Nanobody substitutions against Clostridium translation initiation factor IF-3, worked through one candidate at a time

The target is translation initiation factor IF-3 from Clostridium, and the chain used here may be only one domain of it.

Target sequence: MAYEKELDLVMISPNANPPVCKIMDLGKYIYEQSKKEKEAKKKQKVTTLKEIRCSLTIEENDIAIKAKNARKFLLDGDKVKITVRFKGREAQLGHIGQRILENFVSKLEDVCVVEKPAKHEGRNMTMVVGPKKA

Starting nanobody, numbered straight along the chain: QVQLVETGGGLVQAGGSLRLSCATSGFISRSYEMGWYRQAPGKERELVASIFSTGTIFYADSVKGRFTISRDNAKNTISLEMNSLKPDDTAVYYCNIYDFSLGSATNWGQGTQVTVSS

A model of the two together, with the target as the first chain:
């Protein structure tokens, strides 16, 4: 029962002058570097885009409820897409859709910035808000 | 509350111009919509133009390119510049404010008559 331990000359600071090298187990070094990279990725904060949808007939109490949910997403660092859906022949009611979106923003002014202003495209009017920088 | 006074209406020939003004008094929250509406005889009141506290502006399709809404925050007034007027623009014009903190609009005032002769 014999095995051979191999050690390698590994360049760990190739851009230094002179370059820095160490004698080590290359397999162990690669494993530890991969583990370090995976742990760094887990600590990396990821911004996501959450969507809140409502109809053109949404009432004030429901706007307030949905705005509380948007607030939680914004405080967690997420962006929020707010979408108003138009049904049937509601296309001429774009100002009501704008009013709904502005009402949402009015409840979120302390925690958000408008990243994409309201845009009416087909059967939807959408706005994107992001977290306010501290 | 908020009280609104519309001025600037009158009689004008087709192709002419008018400037409407809406003076506001009383307290308005920081988050609002100010709008111009009109009602012709026998018709429903309709939105003409609005400006939000954010600066966003909305125009009805029938007036785009001819009418311009503006706001003077120092004087608490909104204005409607009406150019290239048509007989179909004949109506009583009203201003109104939707206050997002209250979730409600102001009462309608008397309005100002705009008459466009052919």
């Amino acid at each position: 029962m014999a095995y051979e331990k191999e050690l390698d000359l590994v360049m760990i600071s190739p851009n230094a002058n002179p370059p820095v090298c160490k004698i080590m187990d290359l397999g162990k070094y690669i494993y530890e570097q991969s583990k370090k990279e995976k742990e760094a990725k887990k600590k990396q904060k990821v911004t996501t885009l959450k969507e809140i949808r409502c109809s053109l007939t949404i009432e004030e109490n429901d706007i307030a409820i949905k705005a509380k949910n948007a607030r939680k997403f914004l405080l967690d660092g997420d962006k929020v897409k707010i979408t108003v859906r138009f049904k049937g022949r509601e296309a001429q009611l774009g100002h009501i859709g704008q009013r709904i979106l502005e009402n949402f923003v009015s409840k979120l002014e302390d925690v958000c910035v408008v990243e994409k202003p309201a845009k009416h495209e087909g059967r939807n009017m959408t706005m994107v808000v992001g977290p306010k920088k501290a | 509350q908020v009280q609104l006074v519309e001025t600037g209406g009158g009689l004008v020939q087709a192709g002419g111009s008018l400037r409407l003004s809406c003076a506001t008094s009383g307290f308005i929250s920081r988050s609002y919509e100010m709008g111009w509406y009109r009602q012709a005889p026998g018709k429903e009141r309709e939105l003409v133009a609005s400006i939000f506290s954010t600066g966003t502006i909305f125009y009805a399709d029938s007036v785009k390119g001819r009418f311009t809404i503006s706001r003077d925050n120092a004087k608490n007034t909104i204005s409607l510049e009406m150019n290239s007027l048509k007989p179909d623009d004949t109506a009583v014009y009203y201003c109104n404010i939707y206050d997002f903190s209250l979730g409600s609009a102001t009462n309608w005032g008397q309005g100002t008559q705009v008459t466009v002769s052919s």

Nobody has measured binding here: the structures and the effects described below all come from a structure prediction model.

The first candidate carries p.Phe52Asn/p.Thr54Ile, both in CDR2 of the binder. The pair is predicted to hurt binding, and by a lot. In the starting design, Phe52 lies against the target's Gln98, Arg99 and Glu102, while Thr54 hydrogen-bonds to Glu102 and packs against it. With both replaced, the model can't settle on a pose, so there are no new contacts to read. A likely reason is that Ile54 can't make Thr54's side-chain hydrogen bond, and Asn52 gives up a large nonpolar surface. The starting sequence remains the working design.

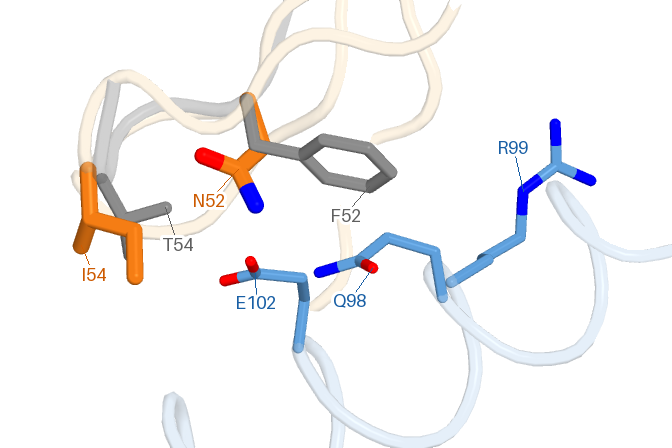
Close-up of p.Phe52Asn and p.Thr54Ile laid onto the earlier pose, with the old side chains in gray, the new ones in orange and the target's Gln98, Arg99 and Glu102 in blue. Each close-up shows one of several predicted models, with close polar atoms joined by dashes; the description keeps to bonds found in a majority of the models.

Next is p.Thr56Tyr/p.Phe58His/p.Tyr98Trp/p.Gly103Val, two substitutions in CDR2 and two in CDR3. Predicted affinity for this variant goes down sharply. Thr56 had packed on the target's Gln98 and hydrogen-bonded to Glu102, Phe58 had covered Gly94 and His95, and Tyr98 had sat on Arg99. Gly103 was only just in reach of Glu60. None of the replacements gets a reliable placement. Three of the four side chains grow, so crowding is a reasonable guess, but the candidate can't say which one matters. The working design is unchanged.

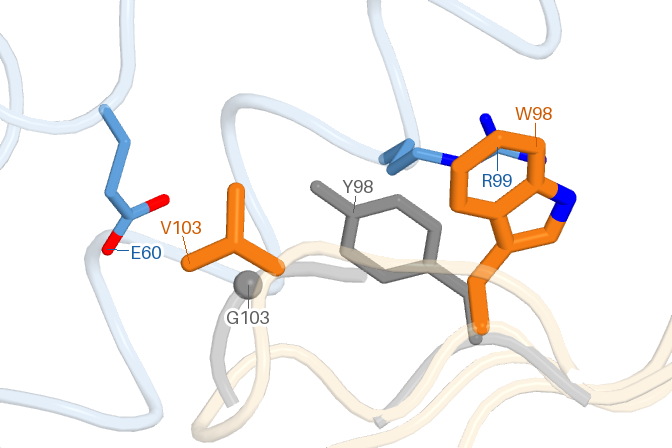
Close-up of p.Tyr98Trp and p.Gly103Val laid onto the earlier pose, with the target's Glu60 and Arg99.

Now p.Glu33Ala/p.Thr54Tyr/p.Phe58Leu, one substitution in CDR1 and two in CDR2. Taken together, they appear to disfavor binding strongly in the model. Glu33 had formed a salt bridge with the target's Arg99, Thr54 had bonded to Glu102, and Phe58 had packed on Gly94 and His95. The prediction gives no dependable pose to replace those contacts. Alanine has no charge to offer Arg99, which probably contributes, though the other two changes are tangled up with it. The starting sequence stays in place.

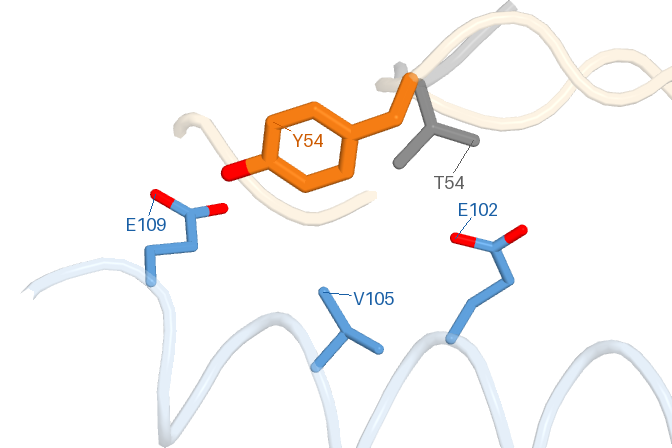
Close-up of p.Thr54Tyr laid onto the earlier pose, with the target's Glu102, Val105 and Glu109.

The following candidate is p.Thr56Gly/p.Phe58Tyr, both in CDR2. By prediction, it likely favors complex formation, so both substitutions are carried forward. Gly56 loses Thr56's hydrogen bond to the target's Glu102 and is left with marginal contact to Gln98. Tyr58 still packs on His95 but no longer on Gly94. The whole pose shifts: the binder's Glu33 gains a hydrogen bond to His95, while Tyr37 loses one to Arg99 and Phe100 comes off Ser106. The new bond from Glu33 may be part of the benefit, but the contacts don't show which substitution brings it about.

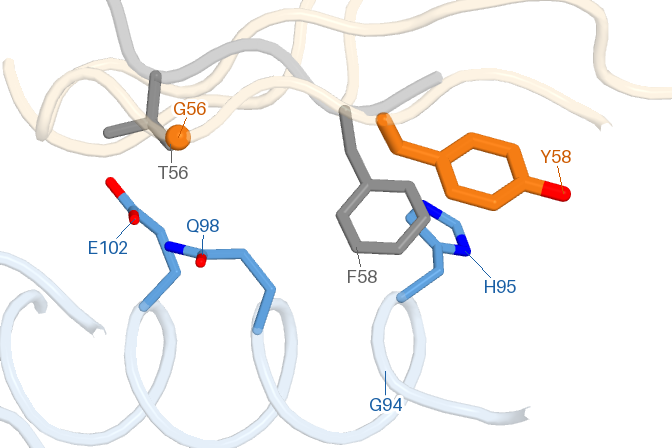
Close-up of p.Thr56Gly and p.Phe58Tyr, with the target's Gly94, His95, Gln98 and Glu102.

Consider p.Ser31Tyr/p.Glu33Ser/p.Thr54Asn, with two changes in CDR1 and one in CDR2. Relative to the working design, the predicted affinity of this binder is much lower. Ser31 had packed on the target's Ser106 and bonded to Glu109 through both side chain and backbone. Glu33 had held His95 and Arg99, and Thr54 had touched Glu102, Val105 and Met127. Afterward the model has no pose it trusts. Serine at 33 can't supply the negative charge that pairs with Arg99, a plausible share of the loss. Nothing is carried forward.

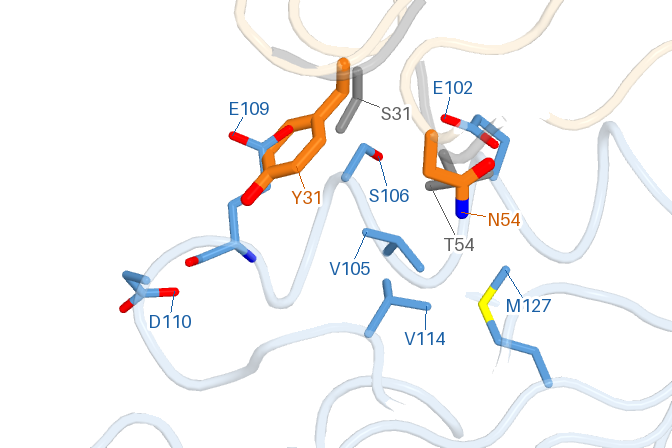
Close-up of p.Ser31Tyr and p.Thr54Asn laid onto the earlier pose, with the target's Glu102, Val105, Ser106, Glu109, Asp110, Val114 and Met127.

The thing to know about p.Gly56Ser/p.Ser101Lys/p.Ser104Thr, one change in CDR2 and two in CDR3, is that it is predicted to weaken the interaction with the target. Ser56 actually gains a hydrogen bond to the target's Glu102, where Gly56 had only grazed Gln98. Lys101 finds no lasting partner, and Ser101 had made only slight contact with Ser106 and Glu109. Position 104 touches nothing before or after. These contacts don't explain the drop, and they warn against judging a design by one added hydrogen bond. The working design keeps Gly56, Ser101 and Ser104.

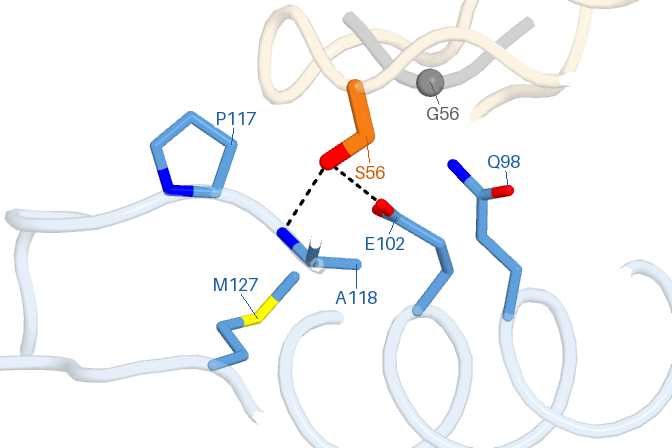
Close-up of p.Gly56Ser, with the target's Gln98, Glu102, Pro117, Ala118 and Met127.

With p.Phe52Leu/p.Tyr58Gly in CDR2 and p.Phe100Tyr in CDR3, the computed change hurts binding badly. Phe52 had spread over the target's His95, Gln98, Arg99 and Glu102, Tyr58 had packed on His95, and Phe100 had covered Arg99, Glu102 and Asn103. The variant yields no pose worth reading. Glycine at 58 has no side chain to lay on His95, which probably costs something, but three positions changed at once. The working design stands.

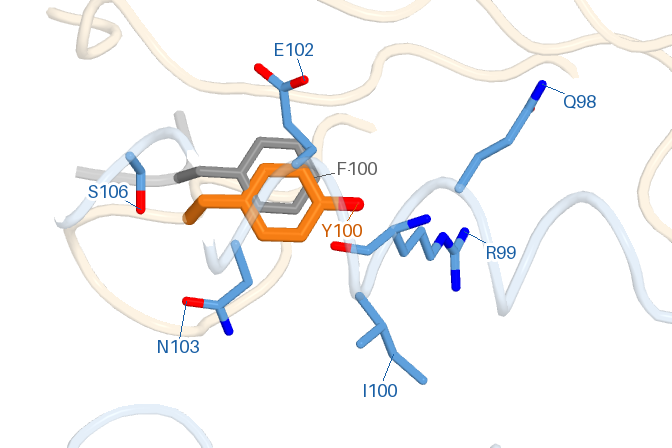
Close-up of p.Phe100Tyr, with the target's Gln98, Arg99, Ile100, Glu102, Asn103 and Ser106.

The next candidate is p.Glu33Arg/p.Tyr58Asn, in CDR1 and CDR2. Predicted affinity for the variant goes down, again by a large margin. Glu33 had paired with the target's Arg99 and hydrogen-bonded to His95, and Tyr58 had packed on that same histidine. The model doesn't place the new side chains with confidence. Arginine at 33 would set positive charge against positive Arg99, which likely explains part of the loss. Both positions stay as they were.

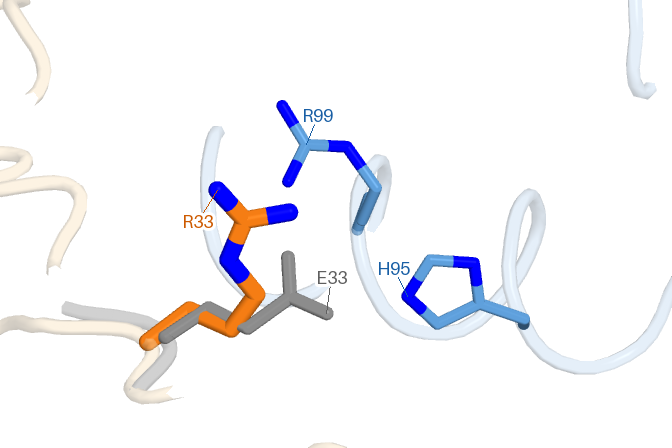
Close-up of p.Glu33Arg laid onto the earlier pose, with the target's His95 and Arg99.

Then comes p.Phe52Ala/p.Ser53Gly/p.Thr54Ser in CDR2 with p.Tyr98Gly in CDR3. As a set, these appear to disfavor binding heavily in the prediction. The old Phe52 and Tyr98 both packed on the target's Arg99, with Phe52 also reaching His95, Gln98 and Glu102. Ser53 and Thr54 each hydrogen-bonded to Glu102. No trustworthy pose comes back. All four side chains shrink, so lost contact surface is the simplest inference. Even the mild Thr54Ser can't be judged separately here. The working design doesn't change.

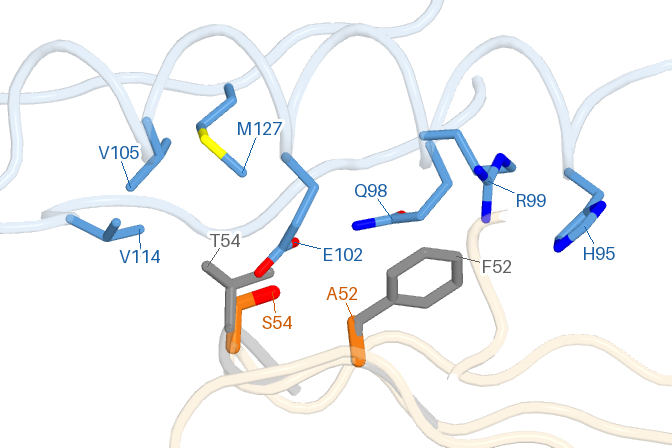
Close-up of p.Phe52Ala and p.Thr54Ser laid onto the earlier pose, with the target's His95, Gln98, Arg99, Glu102, Val105, Val114 and Met127.

Now p.Arg30Lys in CDR1, p.Tyr58Phe in CDR2 and p.Ser101Lys in CDR3. Together they likely favor complex formation, according to the model, and all three join the working design. Lys30 gives up Arg30's packing on the target's Glu109 and still sits near the like-charged Lys132. Phe58 keeps the contact with His95. The visible gain is at 101, where the lysine side chain hydrogen-bonds to the backbone of Ser106. That may help, although the same lysine found no partner in the earlier candidate with Ser56 and Thr104, so its value seems to depend on its surroundings.

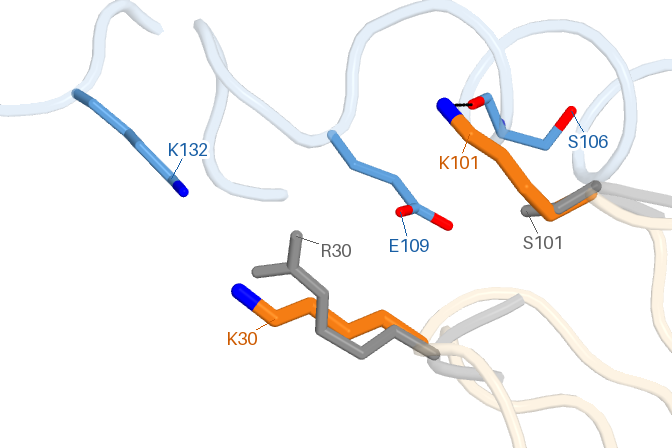
Close-up of p.Arg30Lys and p.Ser101Lys, with the target's Ser106, Glu109 and Lys132.

Consider p.Ile57Leu in CDR2 with p.Tyr98Phe/p.Phe100Ile/p.Leu102Thr in CDR3. Relative to the working design, the predicted affinity is raised, and all four are carried forward. The backbone of Leu57 now hydrogen-bonds to the target's Gln98. Phe98 still packs on Arg99, while Ile100 keeps Glu102 and Asn103 but drops Arg99. Position 102 makes no steady contact either way. Elsewhere, Lys101 gains a salt bridge with Glu109, Ser31 loses its packing on Ser106 and its backbone bond to Glu109, and Phe52 comes off His95. The new salt bridge is a sensible candidate for the gain, since it pairs opposite charges, but no single substitution is isolated.

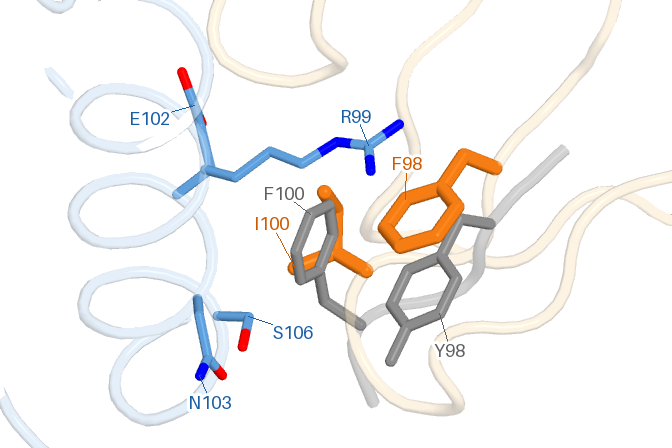
Close-up of p.Tyr98Phe and p.Phe100Ile, with the target's Arg99, Glu102, Asn103 and Ser106.

The thing to know about p.Phe52Ala/p.Ile100Gly, in CDR2 and CDR3, is that it is predicted to weaken the interaction with the target severely. Phe52 had covered the target's Gln98, Arg99 and Glu102, and Ile100 had packed on Glu102 and Asn103. The model no longer commits to a pose. Two nonpolar side chains are cut back to almost nothing, so lost packing is the likely cause. The working design keeps Phe52 and Ile100.

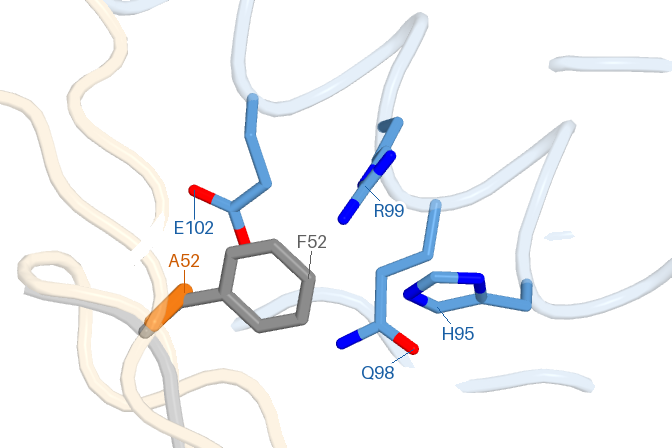
Close-up of p.Phe52Ala laid onto the earlier pose, with the target's His95, Gln98, Arg99 and Glu102.

With p.Phe52Trp/p.Gly55Tyr in CDR2 and p.Phe98Leu/p.Lys101Arg in CDR3, the modelled change hurts binding, and the effect is large. Phe52 and Phe98 had both packed on the target's Arg99, Gly55 had brushed Pro117, and Lys101 had packed on Ser106 and paired with Glu109. The variant has no clear placement. Arginine keeps the positive charge at 101, so charge there isn't the obvious problem. The bulkier residues at 52 and 55 may not fit, but that is only an inference. The working design holds.

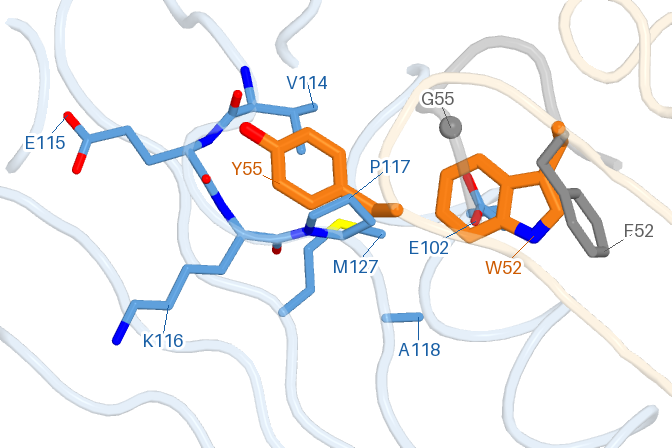
Close-up of p.Phe52Trp and p.Gly55Tyr laid onto the earlier pose, with the target's Glu102, Val114, Glu115, Lys116, Pro117, Ala118 and Met127.

Next, p.Glu33Asp in CDR1, p.Phe58Asn in CDR2 and p.Ile100Thr in CDR3. Predicted affinity for this variant goes down a great deal. Glu33 had bonded to and packed on the target's His95 while pairing with Arg99, Phe58 had covered Gly94 and His95, and Ile100 had packed on Glu102 and Asn103. No convincing pose emerges. Aspartate keeps the charge but is shorter, and Asn58 and Thr100 are more polar than what they replace. Poorer packing is the likeliest shared theme. None of the three is kept.

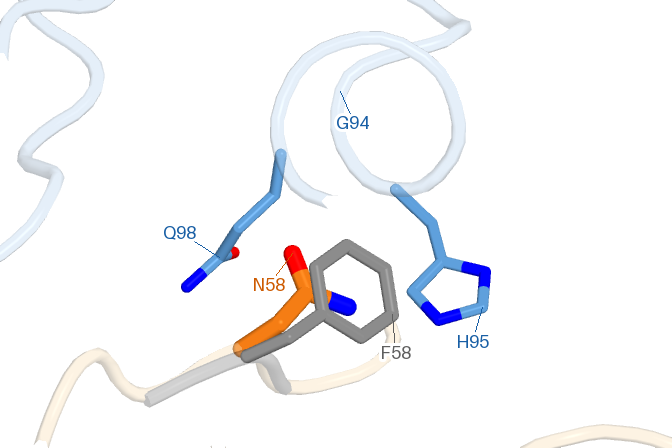
Close-up of p.Phe58Asn laid onto the earlier pose, with the target's Gly94, His95 and Gln98.

The candidate after that is p.Phe52Tyr/p.Leu57Glu in CDR2 with p.Phe98Ser in CDR3. Taken together, these appear to disfavor binding in the model, though this time the pose can be read. Tyr52 still packs on the target's Gln98 and Glu102 but leaves Arg99. Glu57 loses the backbone hydrogen bond to Gln98, and Ser98 touches nothing steadily. Phe58 gains packing on Gln98, while Glu33 loses its packing on His95. Serine is too small and polar to replace the ring over Arg99, which probably accounts for some of the loss. The working design is unchanged.

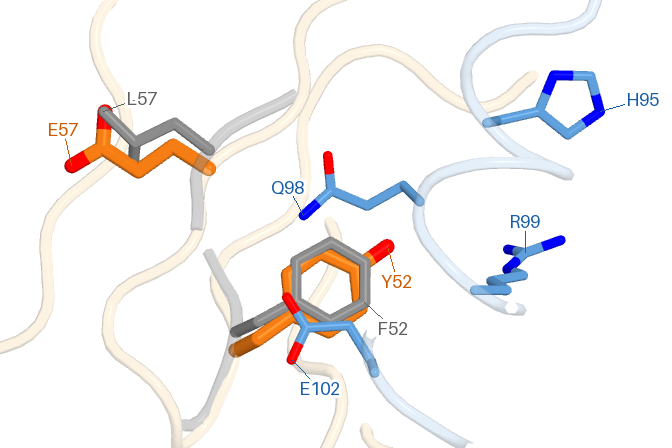
Close-up of p.Phe52Tyr and p.Leu57Glu, with the target's His95, Gln98, Arg99 and Glu102.

Now p.Ser31Asp in CDR1, p.Leu57Phe in CDR2 and p.Ile100Leu in CDR3. By prediction, the set likely disfavors complex formation. Asp31 loses Ser31's hydrogen bond to the target's Glu109 and just grazes Ser106. Phe57 keeps the backbone bond to Gln98. Leu100 packs on Arg99 and Glu102 and adds a backbone bond to Asn103, but no longer packs on Asn103. Around them, Glu33 and Tyr37 gain contacts with Arg99, Thr54 trades packing on Glu102 and Val114 for Val105, and Lys101 leaves Ser106. Negative Asp31 near negative Glu109 is a plausible liability. The working design keeps its residues.

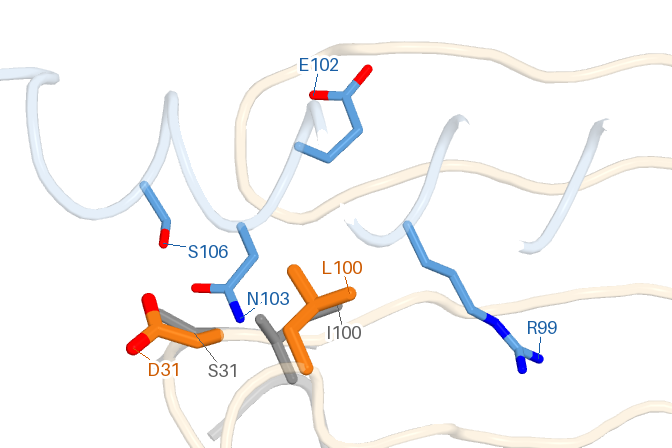
Close-up of p.Ser31Asp and p.Ile100Leu, with the old binder laid onto the new pose and the target's Arg99, Glu102, Asn103 and Ser106.

Consider p.Gly56Thr/p.Leu57Ile in CDR2 with p.Ile100Phe/p.Lys101Ser in CDR3. Relative to the working design, the predicted affinity is far lower. Thr56 hydrogen-bonds to the target's Glu102 and packs on it, and Phe100 covers Arg99, Glu102 and Asn103, so two positions gain contact. Against that, Ile57 loses the backbone bond to Gln98, and Ser101 loses both the packing on Ser106 and the salt bridge with Glu109. Ser31 also lets go of Glu109, Glu33 of its packing on His95, and Thr54 of its packing on Glu102. Removing the positive charge opposite Glu109 likely matters, but it isn't tested alone. These four are not carried forward.

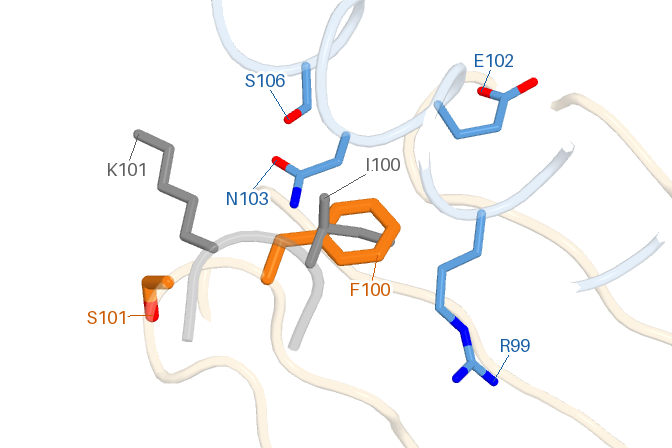
Close-up of p.Ile100Phe and p.Lys101Ser, with the old binder laid onto the new pose and the target's Arg99, Glu102, Asn103 and Ser106.

That leaves the design from the p.Ile57Leu/p.Tyr98Phe/p.Phe100Ile/p.Leu102Thr step as the overall best, predicted to bind far better than the start and with a confidently modelled interface. Against the starting sequence it carries p.Arg30Lys/p.Thr56Gly/p.Ile57Leu/p.Tyr98Phe/p.Phe100Ile/p.Ser101Lys/p.Leu102Thr, with position 58 back to phenylalanine.

Final sequence: QVQLVETGGGLVQAGGSLRLSCATSGFISKSYEMGWYRQAPGKERELVASIFSTGGLFYADSVKGRFTISRDNAKNTISLEMNSLKPDDTAVYYCNIFDIKTGSATNWGQGTQVTVSS

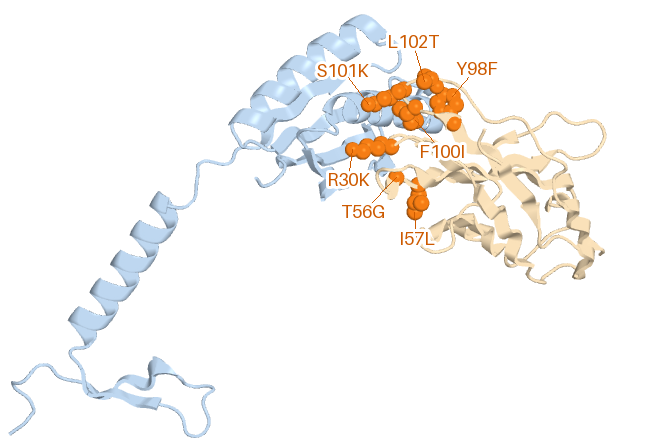
The whole final complex, with the target in pale blue, the binder in pale orange and the side chains that differ from the start as orange spheres.

So what does this target want from a binder? The predictions favor a negative charge at binder position 33, facing the target's Arg99 and His95. Ala, Ser, Arg and even Asp there all come with large losses, so glutamate's length may matter as well as its charge. They favor Phe at 52, over Gln98, Arg99 and Glu102: Asn, Leu, Ala, Trp and Tyr all appear in losing sets. At 58 they favor an aromatic Phe or Tyr against His95, and His, Leu, Gly and Asn all sit in sets that fare much worse. Keep Thr at 54, next to Glu102, since every set that replaces it does badly.

In CDR3, an aromatic Phe or Tyr at 98 suits Arg99, but aromaticity isn't enough, because the set with Trp fails. Ile at 100 looks best in the present background, though Phe served in earlier versions. Lys at 101 can pair with Glu109, provided the rest of the loop lets it reach. Leu at 57 goes with a backbone bond to Gln98, and Gly at 56 does better than its added contacts would suggest. Avoid positive charge at 33, negative charge at 31, and small or polar replacements at 52, 58 and 98. Nearly all of these substitutions were tried in groups, so treat each position's lesson as a lead to test singly, not a settled rule.